How can a few helices hold on to a surface that mixes aromatic rings, aliphatic side chains and charged groups? Nonpolar atoms gain from being covered, while a polar group that loses its water needs a partner in return. The site considered here, formed by strands and loops of a YdhG-like domain-containing protein from Portibacter, presents both demands to a 94-residue minibinder.

Target sequence: MAMKKYNSVEDYFADQTGIHLEILNKIKDLILEEAPRAKSAISYGMPSYTLGKVIAGMYSYKNHVSFYPFEGTLVEKYQDQLEGYKCLKGTIQLDIKKEFPEEIIRQIVKDKLKMINA

Starting binder: SPLRKAFLHELKDTKKDVKKAKRLFKKAKKLSSGSSKQKKLLKKSATLLKDAAIIVQEARPGAKNKGDQELLKFIKPLKKKVKAARKEVKAYMQ

Predicted structure:
Amino acid sequence: MAMKKYNSVEDYFADQTGIHLEILNKIKDLILEEAPRAKSAISYGMPSYTLGKVIAGMYSYKNHVSFYPFEGTLVEKYQDQLEGYKCLKGTIQLDIKKEFPEEIIRQIVKDKLKMINA
Amino acid sequence: SPLRKAFLHELKDTKKDVKKAKRLFKKAKKLSSGSSKQKKLLKKSATLLKDAAIIVQEARPGAKNKGDQELLKFIKPLKKKVKAARKEVKAYMQ
């Protein structure tokens, strides 16, 4: 299916509802708490947050929200603590029926920022 | 763009994983049918290909949305390779 075009992250979020929107907001809030100066944009059809380099992207699907730190070593580091979630290289699929793994996602964001700042 | 660079890097790694999955499948076919070792290699091969399929599936719509023809030129043959390899492994394991 073709991605809907959005002019801004705000427009993307405005089109979301329910548990999907809740998960998206939790990811956004974590990123901005750890990187208050992060810039947001729609890139390749999805919300993304950058600080010179990409921190993460996200995208809402029917049964999950994908969180994209785009760093396989970070996903691998934490995958044992993400049992029940599908983990790929550079991607965590946040199942809408499961509790949001706030502390683990925050730690991934912190680690990604260390990589960006190194 | 930073996201483009991240996507391309992930797709290059995925291409390497597809090659690994194909090598594991060839190795598995030489082992005793139904052996524990054969089953392990087949499962590992199938998992790598399943993950590759998801990565390609998620990257393609974004590349289309941006009109990124160079990225699509990379994605298209990789998608075909993944689909063909996955079909072959599934058929063998049935």

All structures and binding outcomes here are computed predictions, not measurements.

At the start, the binder's first helix lays Leu3 and Phe7 against target Tyr44 and Phe70, and its Asp17 pairs with target Lys89. The second helix meets target Lys86, Leu88, Tyr61, Tyr68 and Met3, and binder Asp68, in the following loop, hydrogen-bonds to target Tyr44. Each variant carries one substitution and is compared with the working design, the best one so far.

The p.Lys81Glu variant is built from the starting binder and is predicted to be neither stronger nor weaker. Binder position 81, in the third helix, makes no lasting contact with the target as either residue, which probably explains why a charge reversal goes unnoticed. Lys81 stays.

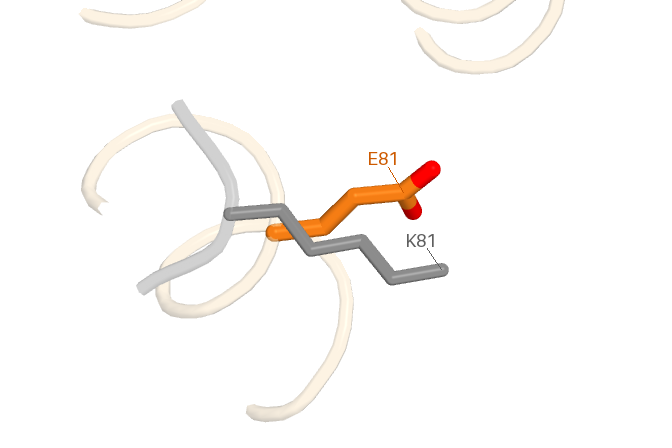
The p.Lys81Glu site, with no target residue near enough to draw; close-ups show the old side chain in gray, the new in orange and target residues in blue. Dashes in these pictures mark polar contacts in a single prediction; the description keeps to bonds found in a majority of the models.

With p.Asp51Phe, the binder is predicted to be much weaker than the working design. Binder Asp51, in the second helix, forms a salt bridge with target Lys86 and rests against target Leu88. A phenyl ring might suit the leucine, but it cannot pair with the lysine and needs more room. The variant has no reliable modelled placement and is set aside.

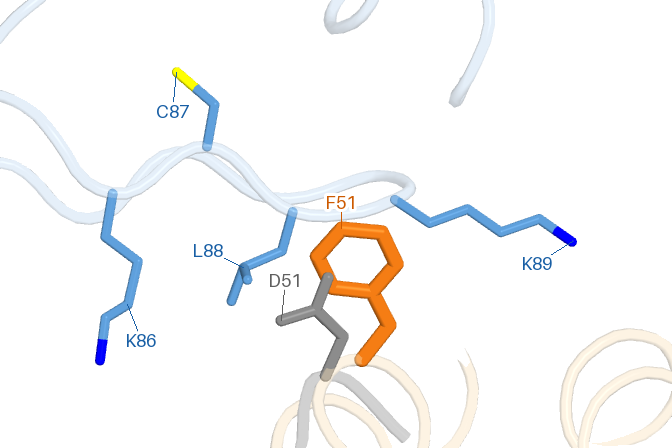
p.Asp51Phe with target Lys86, Cys87, Leu88 and Lys89.

Next to the working design, the p.Glu58Asp variant is expected to bind far worse. Binder Glu58 reaches from the second helix to lie against target Tyr61 and hydrogen-bond to target Tyr68. Aspartate keeps the charge but is one methylene shorter, so it may fall short of these partners. Its position is too uncertain to confirm this, and Glu58 is retained.

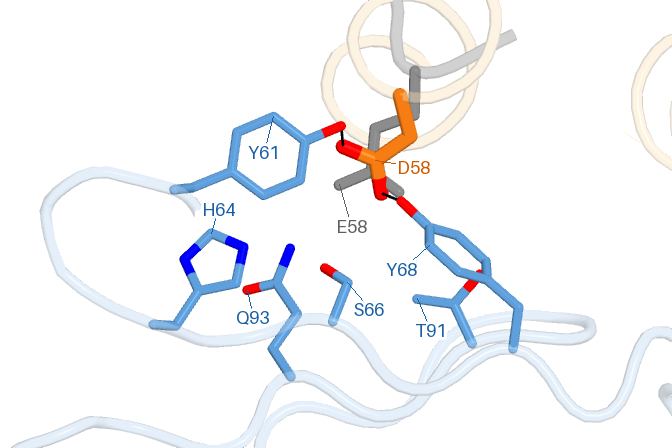
p.Glu58Asp with target Tyr61, His64, Ser66, Tyr68, Thr91 and Gln93.

The p.Pro2Met variant is dropped, with weaker predicted binding. Binder Pro2 touches target Lys53 from the beginning of the first helix, a place where proline's rigid ring is often favorable. Flexible methionine may define that end less well, although no dependable arrangement of the complex emerges to show it.

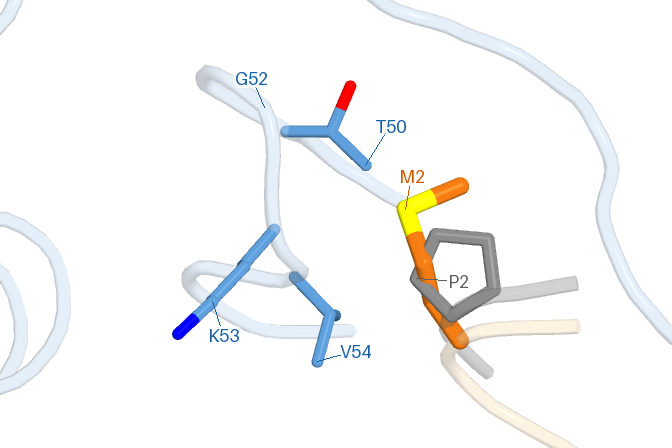
p.Pro2Met with target Thr50, Gly52, Lys53 and Val54.

The model says that p.Asp51Glu weakens the interface, and it cannot place the variant with confidence. Glutamate could in principle keep the salt bridge to target Lys86, and it costs less than phenylalanine does. Still, both replacements lose, which suggests that the spot beside target Lys86 and Leu88 calls for a short side chain as well as a negative charge. Binder Asp51 stays.

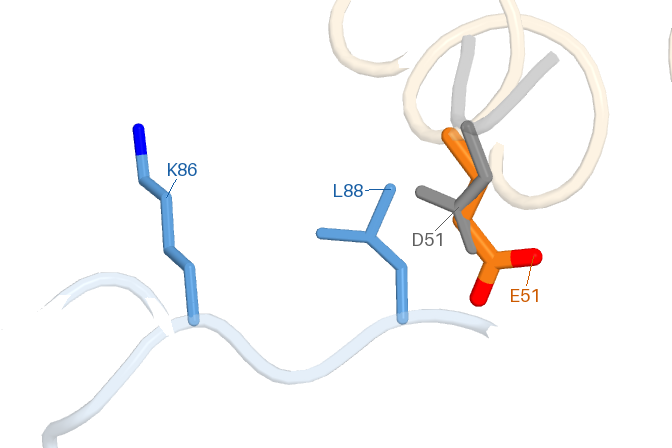
p.Asp51Glu with target Lys86 and Leu88.

The p.Gly62Ala variant's predicted grip is much tighter than before. Binder Gly62, in the second helix, only grazes target Met3 and Tyr44, whereas alanine sets a methyl group against the tyrosine. Elsewhere, binder Leu3 gains contact with target Val54, and binder Asn65 forms hydrogen bonds to the backbone of target Met3 and, through its own backbone, to target Lys5. The methyl probably fills a gap while steadying the helix, since alanine favors helices far more than glycine does. This variant becomes the working design.

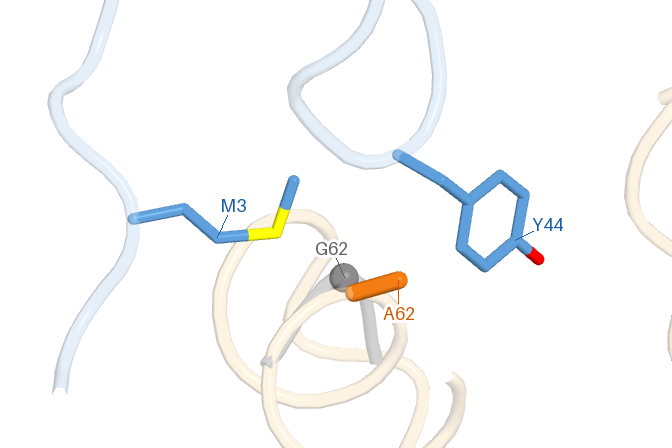
p.Gly62Ala with target Met3 and Tyr44.

The p.Asp13Glu variant, built on the new working design, is predicted to bind about as strongly. Binder Asp13, in the first helix, just brushes target Lys89, and the longer glutamate lies against it. Binder Glu10 also gains contact with that lysine and a hydrogen bond to target Thr91. These additions bring no evident benefit, so Asp13 remains.

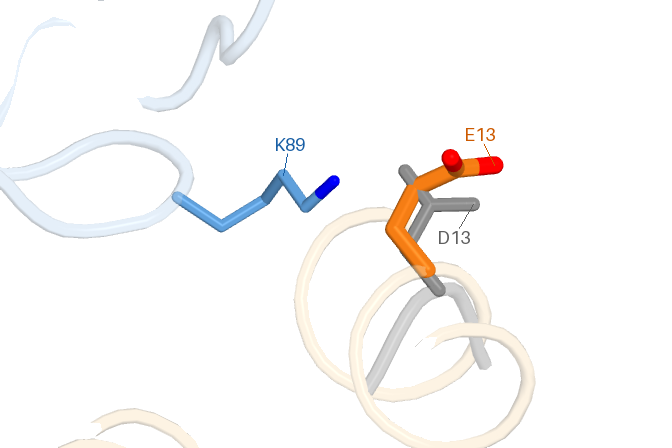
p.Asp13Glu with target Lys89.

A binder with p.Ala63Pro is predicted to be far weaker and has no trustworthy docked structure. Binder Ala63 makes only glancing contact with target Tyr44, so the cause probably lies in the backbone. Proline lacks an amide hydrogen and could distort the second helix just beside Ala62 and Asn65. The alanine is kept.

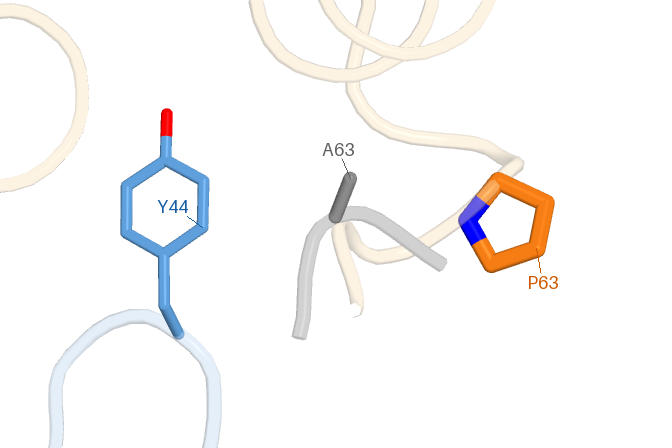
p.Ala63Pro with target Tyr44, the variant overlaid on the earlier design's pose.

Compared with the working design, the p.Ile55Asp variant binds much worse in the prediction. Binder Ile55, in the second helix, now lightly touches target Leu88 and Lys89. An acid might seem attractive near a lysine, but aspartate offers the leucine little nonpolar surface and is a poor helix former. Either could matter, as the variant's placement is unresolved. Ile55 stays.

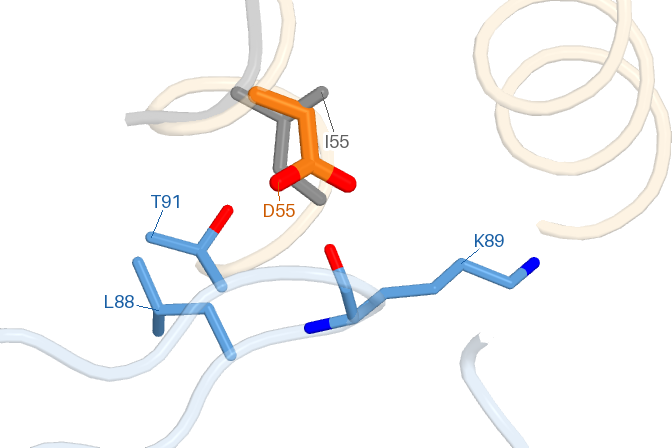
p.Ile55Asp with target Leu88, Lys89 and Thr91.

The p.Leu71Ser variant is discarded, its expected binding far poorer. Binder Leu71 reaches from the third helix to target Tyr44. Small, polar serine would cover much less of that ring and might also loosen the packing between the binder's helices. No convincing complex is obtained to separate these possibilities.

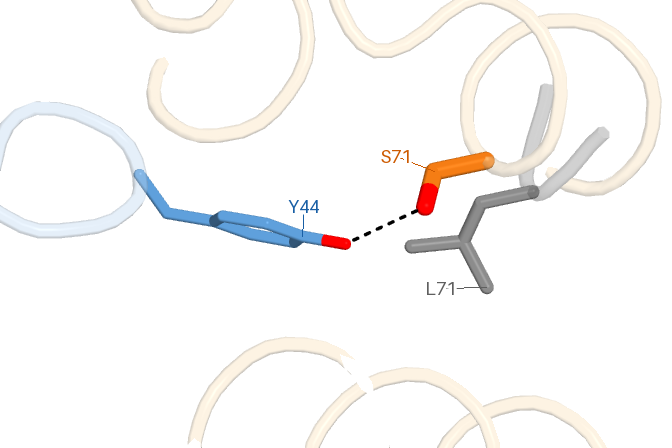
p.Leu71Ser with target Tyr44.

According to the model, p.Ala62Ile greatly weakens the interface. Isoleucine keeps the contact with target Tyr44 and adds target Met46 and Tyr59, while binder Leu3, Phe7 and Glu10 gain contacts with target Met46, Tyr68 and Lys89, respectively. However, binder Leu3 leaves target Ser48, binder Pro61 leaves target Met3, and binder Asn65 loses its hydrogen bond to the Met3 backbone. A stiff side chain branched next to the helix backbone plausibly forces a poorer seating, despite the new contacts. Ala62 is retained.

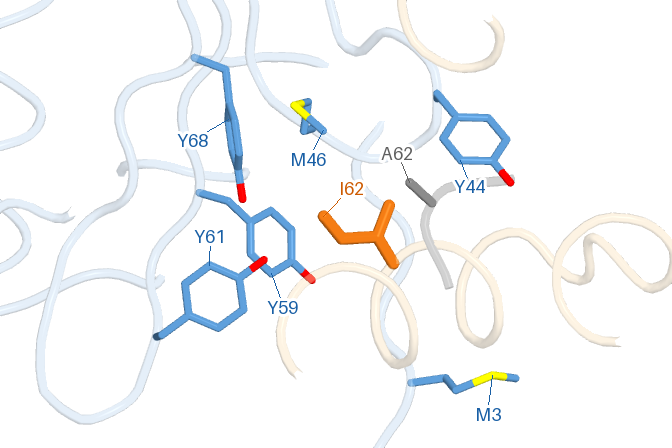
p.Ala62Ile with target Met3, Tyr44, Met46, Tyr59, Tyr61 and Tyr68.

When p.Glu58Asp is tried again, now with Ala62 present, the predicted grip is much looser than the working design's. Binder Glu58 still meets target Tyr61 and hydrogen-bonds to target Tyr68, and the aspartate variant again finds no well-defined position. The repeat supports the inference that reach matters here, and glutamate stays.

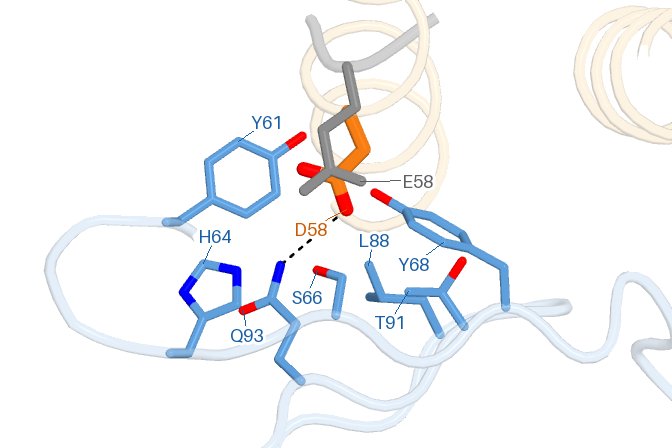
p.Glu58Asp with target Tyr61, His64, Ser66, Tyr68, Leu88, Thr91 and Gln93.

The p.Ala63Trp variant, made from the working design, is predicted to be the weaker binder by a wide margin. Tryptophan might be imagined to improve on binder Ala63's faint contact with target Tyr44, but no credible complex results. Taken with proline, this suggests that the position needs a residue that is both compact and comfortable in a helix. Ala63 remains.

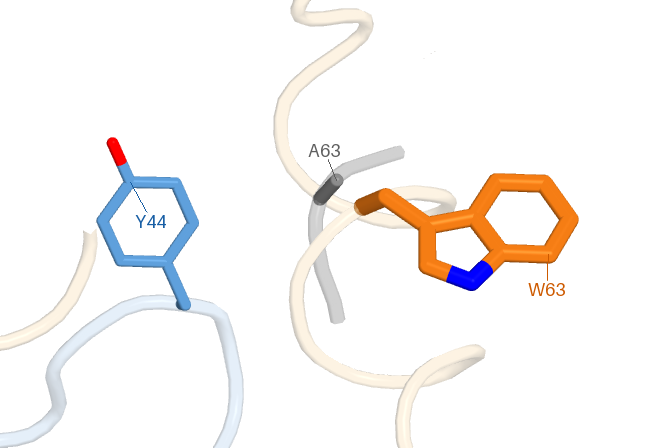
p.Ala63Trp with target Tyr44.

With p.Ala62Lys, the binder is comparable to the working design in predicted strength. Lysine lies along target Met3, Tyr44 and Met46 and hydrogen-bonds to target Tyr68, while binder Asn65 loses its contact and hydrogen bond with target Met3 and its bond to target Lys5. Gains and losses appear to cancel. Size alone therefore cannot explain the isoleucine result, and a flexible, unbranched chain seems easier to accommodate. Ala62 is kept.

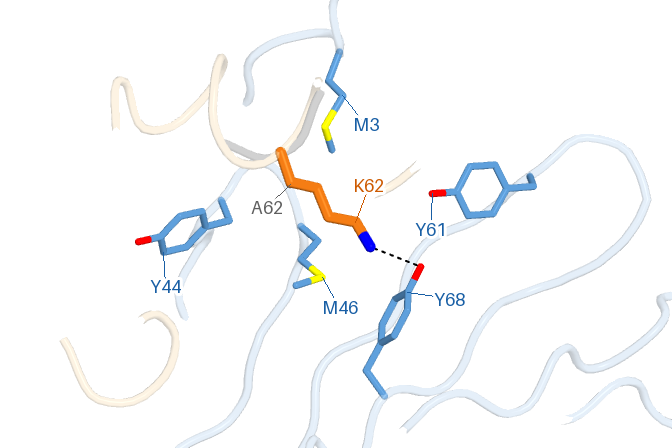
p.Ala62Lys with target Met3, Tyr44, Met46, Tyr61 and Tyr68.

Beside the working design, the p.Pro61Asp variant is predicted to bind better. Binder Pro61 rests against target Met3, and aspartate preserves that contact while hydrogen-bonding to the backbone of target Met1. Further away, binder Ala6 meets target Val54, binder His9 hydrogen-bonds to target Glu71, and binder Ile55 settles against target Lys89. The gain may come from the new polar contact, from relieving the second helix of a proline, or both. Asp61 joins Ala62 in the working design.

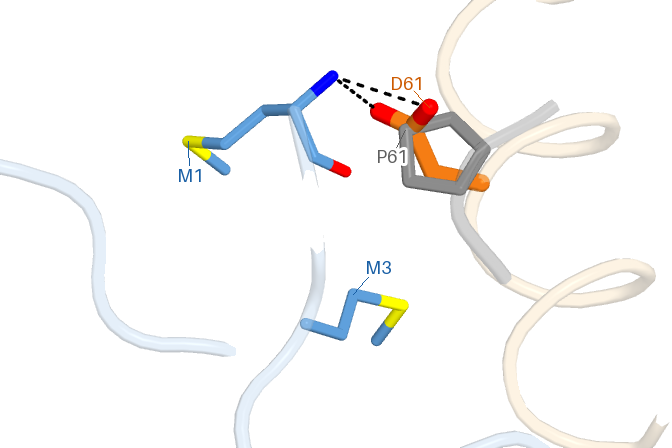
p.Pro61Asp with target Met1 and Met3.

On this background, p.Asp13Glu brings neither gain nor loss in predicted binding. Binder Asp13 already lies against target Lys89, and glutamate does the same. Binder Pro2 picks up target Thr50 and binder Leu3 picks up target Met46, to no apparent effect. Either acid seems to serve, and Asp13 stays.

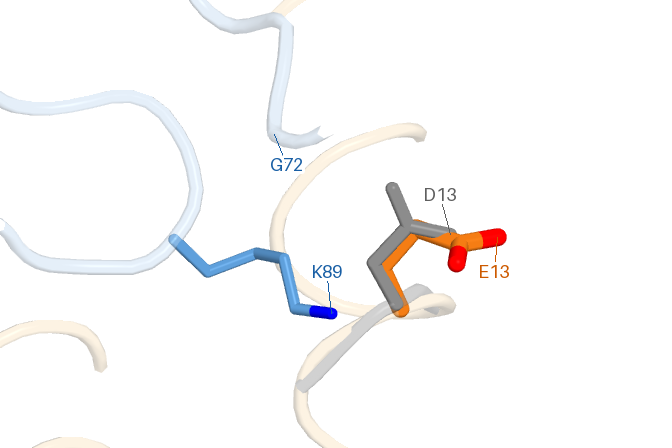
p.Asp13Glu with target Gly72 and Lys89.

The model indicates that p.Glu10Gln strengthens the interface. Binder Glu10, in the first helix, only skims target Phe70, Lys89, Gly90 and Thr91. Glutamine lies against Phe70 and hydrogen-bonds to Thr91 and the Lys89 backbone, although binder Pro2 loses contact with target Lys53. A neutral amide can donate as well as accept hydrogen bonds and is cheaper to bury beside a ring than a carboxylate, which probably explains the advantage. Gln10 is carried forward.

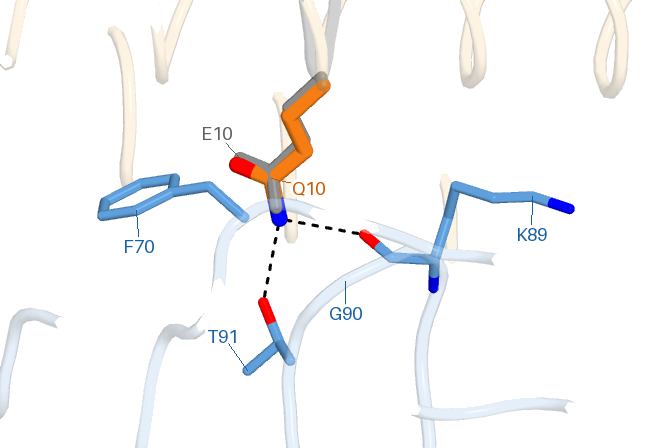
p.Glu10Gln with target Phe70, Lys89, Gly90 and Thr91.

The p.Arg4Asn variant's modelled grip is no tighter or looser than before. Binder Arg4, early in the first helix, leans on target Tyr44, which the shorter asparagine scarcely reaches. Binder Ser1 gains a hydrogen bond to the same tyrosine, perhaps making up the difference. The working design keeps Arg4.

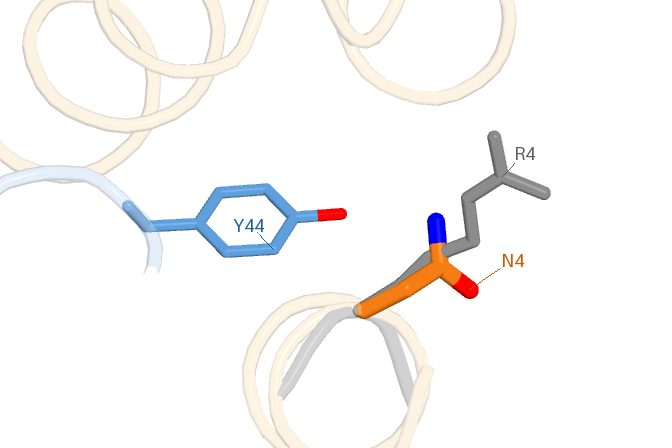
p.Arg4Asn with target Tyr44.

The p.Glu58Leu variant, built from the working design, is predicted to be the weaker binder. Leucine touches target Tyr68 but gives up glutamate's hydrogen bond to it and the contact with target Tyr61. New contacts from binder Pro2 to target Thr50 and Lys53 do not compensate. With the aspartate results, this implies that the position wants both length and a polar tip, so Glu58 stays.

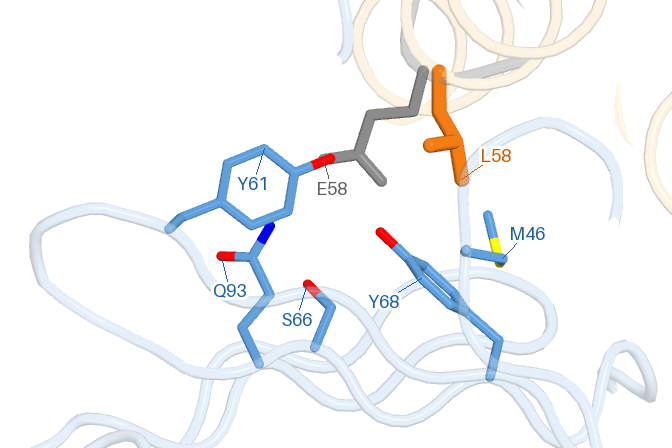
p.Glu58Leu with target Met46, Tyr61, Ser66, Tyr68 and Gln93.

The best design overall combines p.Gly62Ala, p.Pro61Asp and p.Glu10Gln. It is predicted to bind far better than the starting binder, with a confidently modelled interface.

Final binder: SPLRKAFLHQLKDTKKDVKKAKRLFKKAKKLSSGSSKQKKLLKKSATLLKDAAIIVQEARDAAKNKGDQELLKFIKPLKKKVKAARKEVKAYMQ

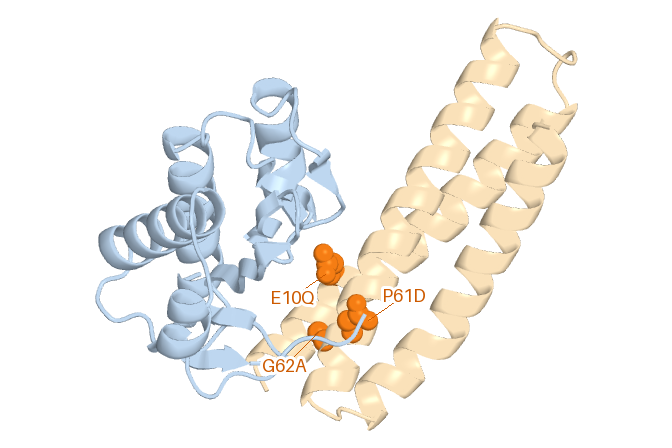
The whole final complex, with the target in pale blue, the binder in pale orange and the side chains that differ from the start as orange spheres.

The predictions favor nonpolar cover for target Tyr44 and Phe70. Binder Leu3 and Phe7 touch both rings, though neither is varied here, and the large leucine at binder position 71 is much preferred to serine. At binder position 62, alanine does much better than glycine or isoleucine, while lysine is tolerated without gain. Binder position 55 favors isoleucine over aspartate beside target Leu88.

Around these contacts, the predictions favor polar groups of the proper reach: binder Asp51 for target Lys86, binder Glu58 for target Tyr68, and neutral binder Gln10 for target Thr91 and the Lys89 backbone. Aspartate is preferred to proline at binder position 61, although its hydrogen bond to target Met1 does not persist in the final model. Binder Asp17, Asn65 and Asp68 supply further polar contacts that are not tested by substitution.

The changes to avoid are altering the length or removing the charge of the acids at binder positions 51 and 58, placing proline or tryptophan at 63, and exchanging Pro2 for methionine. Binder positions 4, 13 and 81 accept the replacements tried. Throughout, added contacts are a poor guide on their own, and the predictions favor side chains that fit while leaving the neighboring hydrogen bonds in place.